# Varying a minibinder against a bacterial 3-keto-disaccharide hydrolase domain

The target is a bacterial 3-keto-disaccharide hydrolase domain-containing protein.

Target sequence: MSKSNSVFLLVLFAFSMGLSSCGSQKSNAGKGFVALFNGENLDGWVGNKTSYRAEDGMIVIDPKGTGGGNLFTEKEYGDFALRFEFQLTPGANNGLGIHAPLEGDAAYVGKELQILDNTADKFADLQEYQYHGSVYGVIPAKRGFLKPVGEWNTQEVIVNHPHIKIILNGETIVDGDYLEASKNGTLDHKDHPGLQRSSGHIGFLGHGDVVRFKNISIKELTATK

Starting binder: PRLTEILTEEERREKTEYLLRLLKKYKDYFTKEQVDKVYALIKAEKFTEAFTAFYKVKDKKEQ

Nothing here has been measured in a lab: all structures and effects on binding are a model's predictions.

## Round 1

Problem: What does Y55->V + D59->K do in the binder's third helix?

Solution: It is predicted to be highly deleterious relative to the starting design, our first parent. The parent's Y55 rests against target P101 and V109, and its D59 forms a salt bridge with target R197. The variant cannot be placed reliably; losing the ring and reversing the charge are both plausible causes.

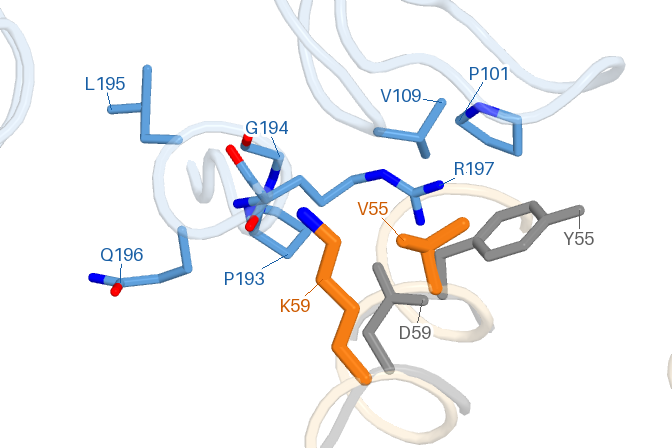
Y55->V + D59->K overlaid on the parent's pose, with old side chains gray, new ones orange, and target residues including P101, V109 and R197 blue. The close-ups each come from a single predicted structure, whose polar contacts are dashed; the text counts only contacts that most of the models share.

## Round 2

Problem: How does T52->S, in the same helix, compare?

Solution: It ranks lower. Serine still touches target P193, while binder R2 loses its packing against target D105. Threonine's extra methyl group probably gives a closer fit.

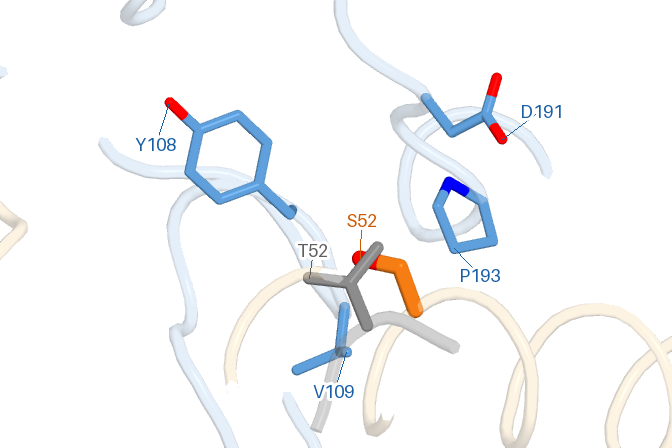
T52->S beside target D191 and P193.

## Round 3

Problem: What follows from R2->N + K56->E?

Solution: The pair is predicted to be severely damaging, and its docking is uncertain. In the parent's N-terminal loop, R2 pairs with target D105 and E112, while K56 in helix 3 pairs with target D191. Neither new residue can form those salt bridges, and glutamate may repel the aspartate.

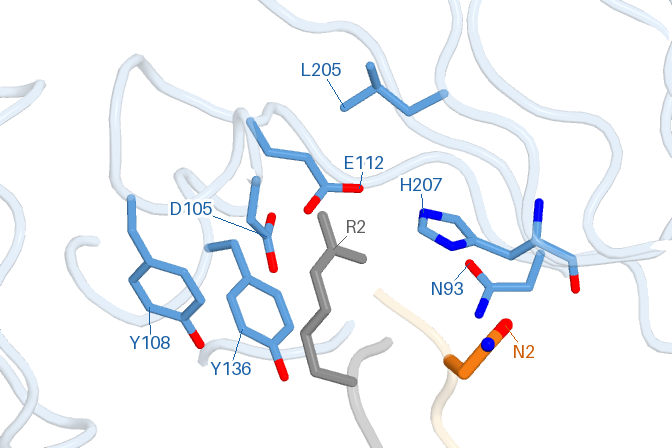
R2->N among target D105, E112, Y136 and H207.

## Round 4

Problem: Where does R2->T + T52->W rank?

Solution: Far lower, with no dependable placement. Threonine lacks arginine's reach and charge, and tryptophan may be too bulky beside target P193. Either could be responsible.

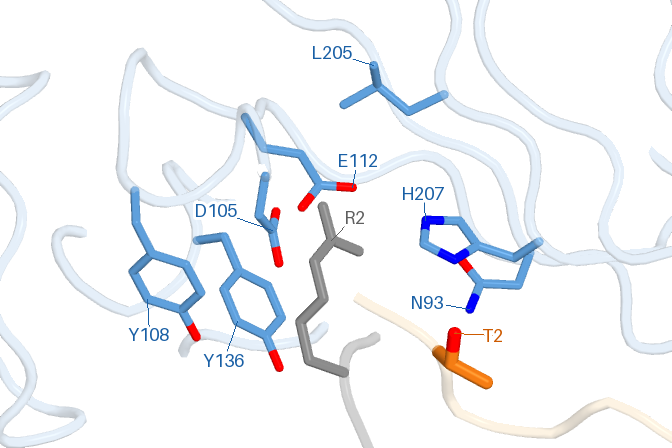
R2->T with target D105, E112 and H207.

## Round 5

Problem: What is the effect of R2->N + E5->G + T52->V?

Solution: The combination is predicted to be beneficial and becomes the parent. Binder N2 gives up arginine's salt bridges and makes a backbone hydrogen bond to target H207. Its neighbours adjust: P1 trades target L116, F123 and Q130 for E112 and Y136, and L3 gains target F123. Position 5 has no steady contact before or after.

Binder V52, with a methyl where threonine has a hydroxyl, meets target D191 as well as P193. No single replacement can take the credit, but arginine at position 2 is dispensable in this setting.

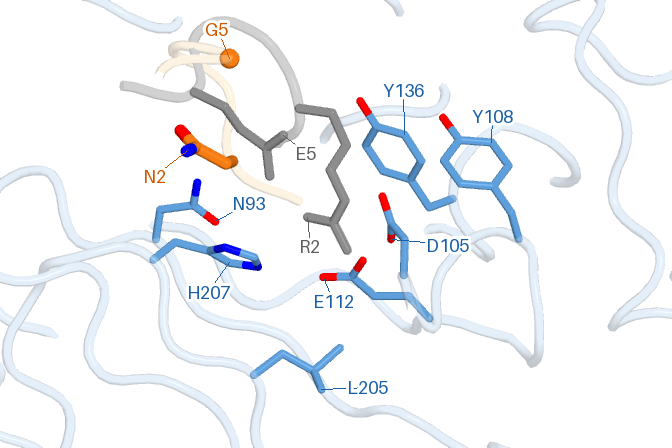
R2->N + E5->G, with target E112, Y136 and H207.

## Round 6

Problem: How does helix 3 respond to T48->H?

Solution: This replacement is predicted to be strongly deleterious. Threonine hydrogen-bonds to target D105 and sits against both D105 and Y108. Histidine retains only the Y108 contact, suggesting that its ring fits poorly here.

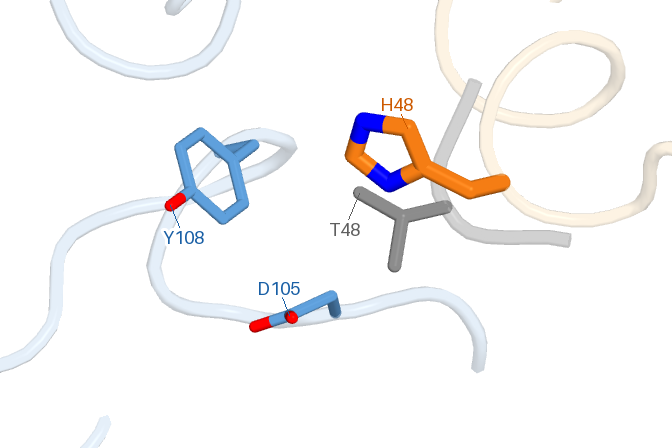
T48->H next to target D105 and Y108.

## Round 7

Problem: What happens with Y18->K + D59->A, in helices 1 and 3?

Solution: The variant ranks higher and is carried forward. Lysine touches target E103 as tyrosine does, while alanine drops the salt bridge to target R197. Target E103 also gains a salt bridge from binder R21, contact with binder L22, and a hydrogen bond from binder Y55 to its backbone. These gains may outweigh the loss.

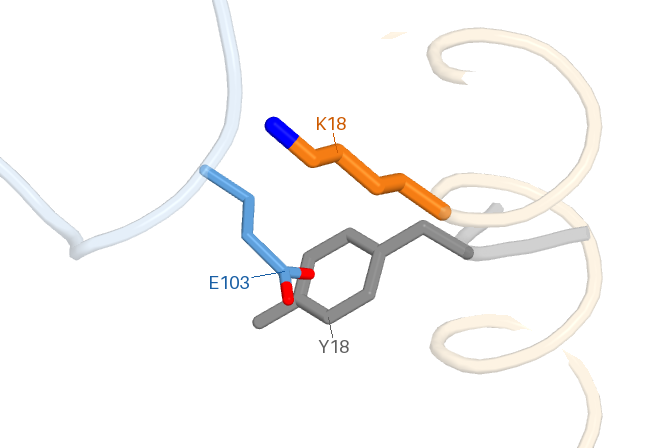
Y18->K beside target E103.

## Round 8

Problem: How does L3->V + Y55->F + K56->N fare?

Solution: It ranks far lower, and no convincing complex emerges. Valine shortens a side chain that lies against target N93, F123 and Y136. Phenylalanine lacks the hydroxyl for bonding to target E103, and asparagine lacks the charge for target D191.

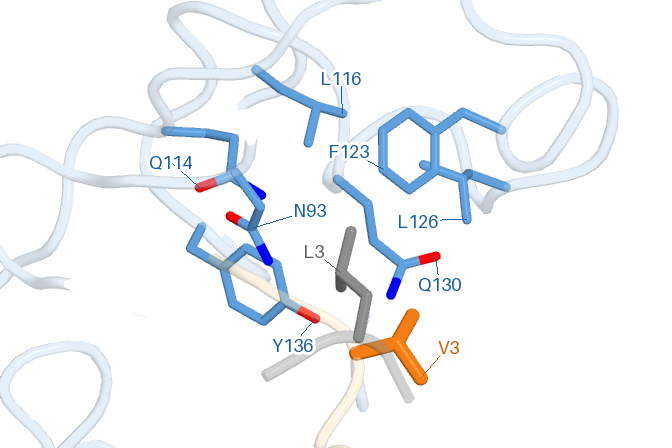
L3->V overlaid on the parent's pose, near target N93, F123 and Y136.

## Round 9

Problem: What does L3->V do alone?

Solution: It too is predicted to be severely damaging, so it could account for much of round 8. Valine keeps target F123 and picks up L126, but loses N93 and Y136. Leucine's length and shape seem better matched to this partly aromatic patch.

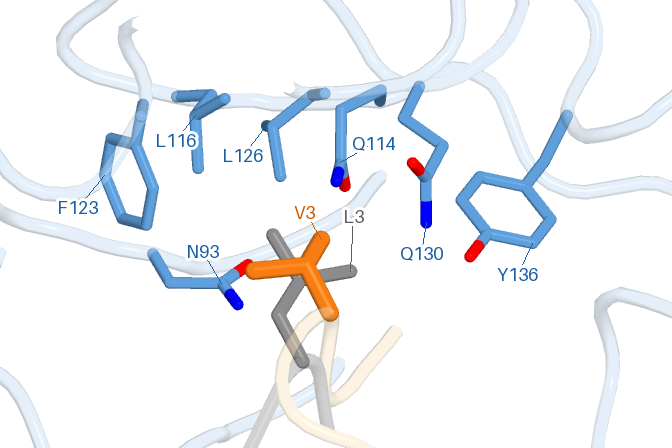
L3->V among target F123, L126 and Y136.

## Round 10

Problem: Where does K18->A leave the design?

Solution: Alanine is predicted to be advantageous, giving a new parent. It still touches target E103, although binder L22 largely loses that contact. A positive charge at position 18 appears unnecessary, but the contacts do not explain the gain.

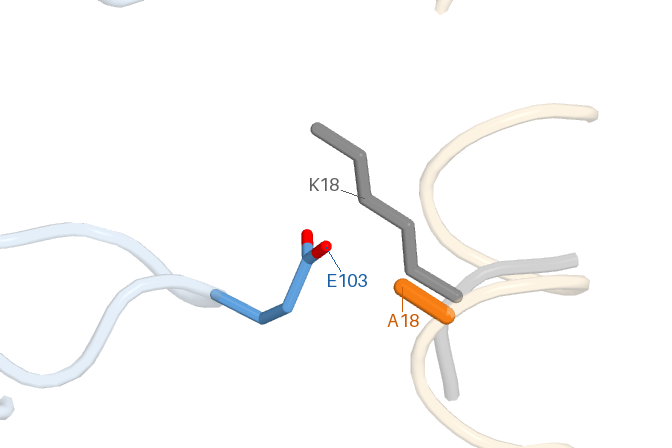
K18->A next to target E103.

## Round 11

Problem: What comes of P1->D + N2->I + F51->M?

Solution: The trio ranks far lower, its binding mode unresolved. The parent's P1 makes a backbone hydrogen bond to target N93 and adjoins target E112, which might repel aspartate. Isoleucine may disturb the loop near target H207, and methionine removes a flat ring from target E103 and G104. Their effects cannot be separated.

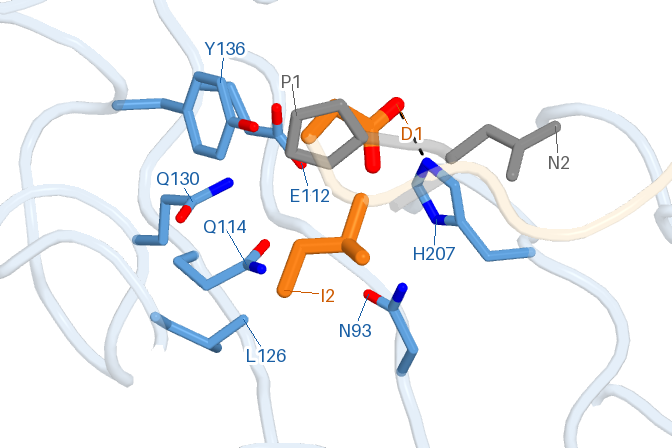
P1->D + N2->I near target N93, E112 and H207.

## Round 12

Problem: How does L3->F + L22->F compare with the parent?

Solution: It is predicted to be deleterious. Binder F3 extends beyond target F123 and Y136 to N93, L116, L126 and Q130. In helix 1, F22 settles against target E103, which leucine only grazes, but binder R21 loses its salt bridge there. That loss may cost more than the added contact returns.

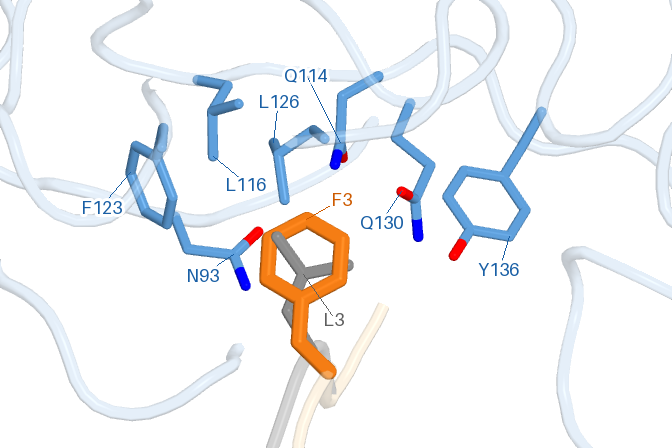
L3->F among target L116, F123, L126 and Y136.

## Round 13

Problem: What difference does K46->E + T48->I make?

Solution: The pair is predicted to be neutral, so the parent stays. Binder loop position 46 has no lasting target contact either way. Isoleucine forfeits the hydrogen bond to target D105 but nestles against D105 and Y108. Given round 6, a beta-branched shape may matter more here than the hydroxyl.

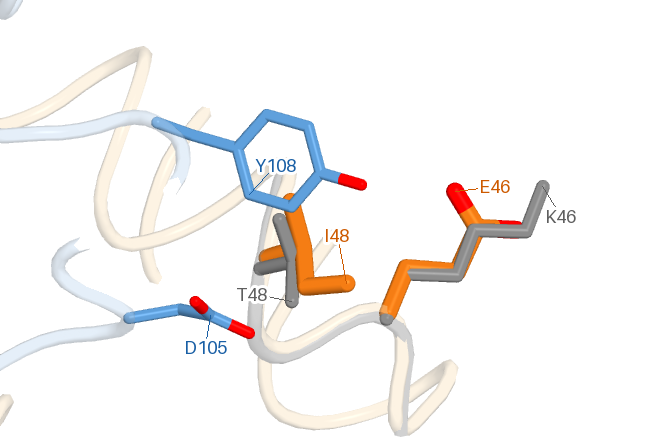
K46->E + T48->I, with target D105 and Y108.

## Round 14

Problem: What is predicted for N2->L + V52->F + Y55->N?

Solution: This set ranks far lower and finds no clear position on the target. Leucine removes a polar side chain near target H207, phenylalanine may crowd target D191 and P193, and asparagine is probably too short to replace tyrosine against target P101 and V109.

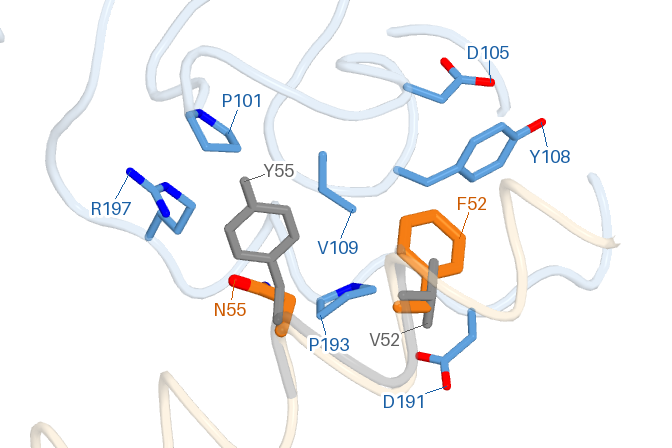
V52->F + Y55->N overlaid on the parent's pose, near target P101, V109 and P193.

## Round 15

Problem: How does helix 3 take F51->Y + Y55->T + K56->R?

Solution: Together they are predicted to be highly damaging. Binder Y51 preserves the contacts with target E103 and G104, and R56 keeps the salt bridge to target D191. Binder T55, however, touches only target P193, abandoning P101, V109 and the E103 backbone. That makes it the likeliest cause, though it is not tested alone.

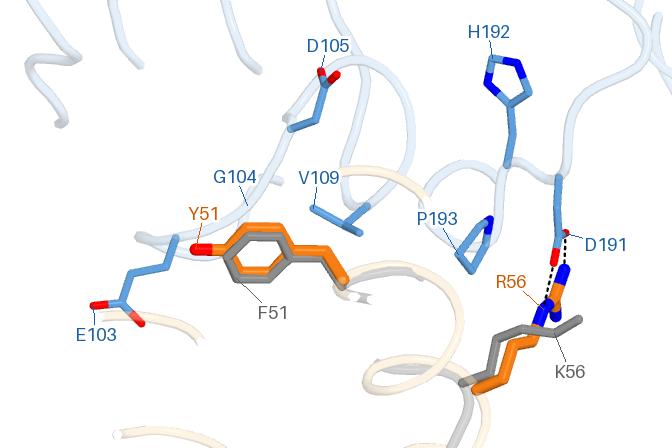
F51->Y + K56->R beside target E103, G104 and D191.

## Round 16

Problem: What about V52->L + Y55->M?

Solution: The variant ranks far lower, without a trustworthy pose. Leucine may overfill the space beside target D191 and P193. Methionine is hydrophobic but offers neither tyrosine's ring nor its hydrogen bond to target E103.

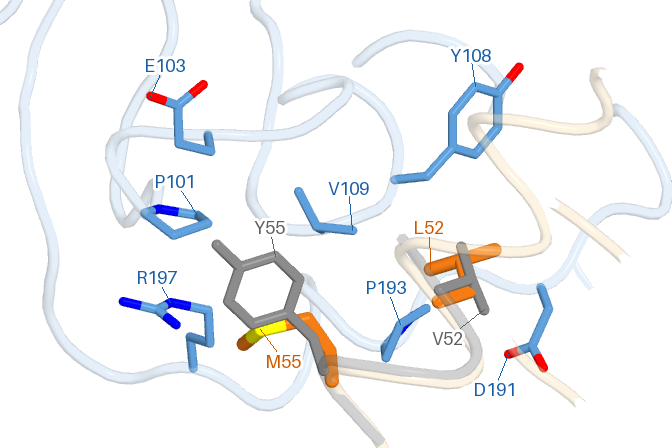
V52->L + Y55->M overlaid on the parent's pose, with target P101, E103 and P193.

## Round 17

Problem: What results from F51->R + V52->N?

Solution: The pair is predicted to be strongly deleterious, leaving the complex ill defined. The parent presents nonpolar side chains to target E103, G104, D191 and P193. Polar substitutes are costlier to shield from water, which may outweigh any attraction between arginine and the nearby acids.

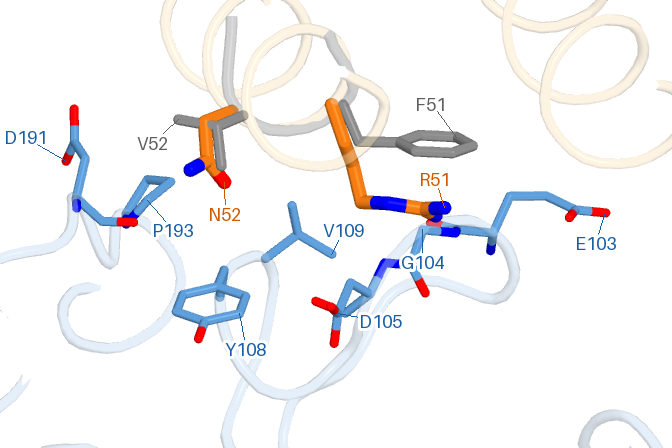
F51->R + V52->N overlaid on the parent's pose, near target E103, G104 and P193.

## Round 18

Problem: Does L7->Y, in the binder's N-terminal loop, change the ranking?

Solution: It is predicted to be tolerated, ranking about level, and the parent is retained. Neither side chain engages the target steadily, which probably explains the indifference.

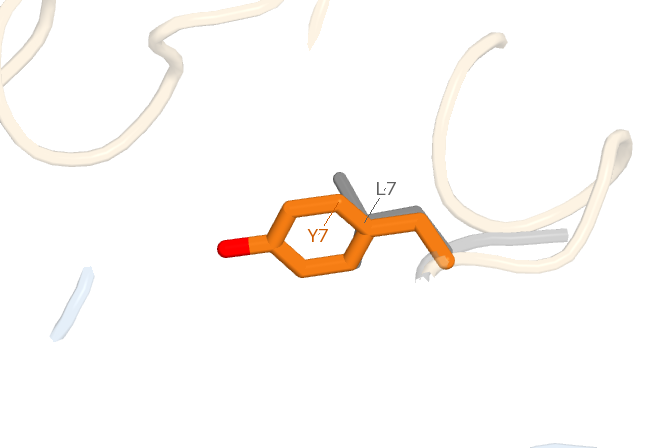
L7->Y, with no target residue close enough to draw.

## What the predictions favor

The best design is the parent from round 10, which ranks far higher than the start and has a confidently predicted interface. It carries R2->N + E5->G + Y18->A + T52->V + D59->A.

Final binder: PNLTGILTEEERREKTEALLRLLKKYKDYFTKEQVDKVYALIKAEKFTEAFVAFYKVKAKKEQ

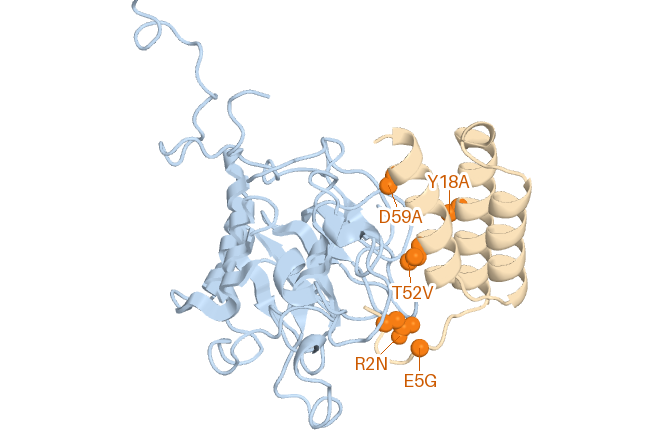
The final complex, with the target pale blue, the binder pale orange and side chains that differ from the start as orange spheres.

In the binder's N-terminal loop, the predictions favor P1 against target N93, E112 and Y136, N2 with its backbone bond to target H207, and leucine at position 3 against target F123 and Y136. In helix 1, a small A18 suffices while R21 pairs with target E103.

Along helix 3, they favor a beta-branched residue at 48 by target D105 and Y108, phenylalanine at 51 over target E103 and G104, and compact valine at 52 against target D191 and P193. Binder Y55 supplies a ring for target P101 and V109 and a hydrogen bond to the E103 backbone, while K56 offers a positive charge to target D191.

The clearest things to avoid are valine at 3, histidine at 48 and serine at 52, each ranking lower on its own. Every variant that replaces binder P1, F51, Y55 or K56 also ranks far lower, although always alongside other replacements.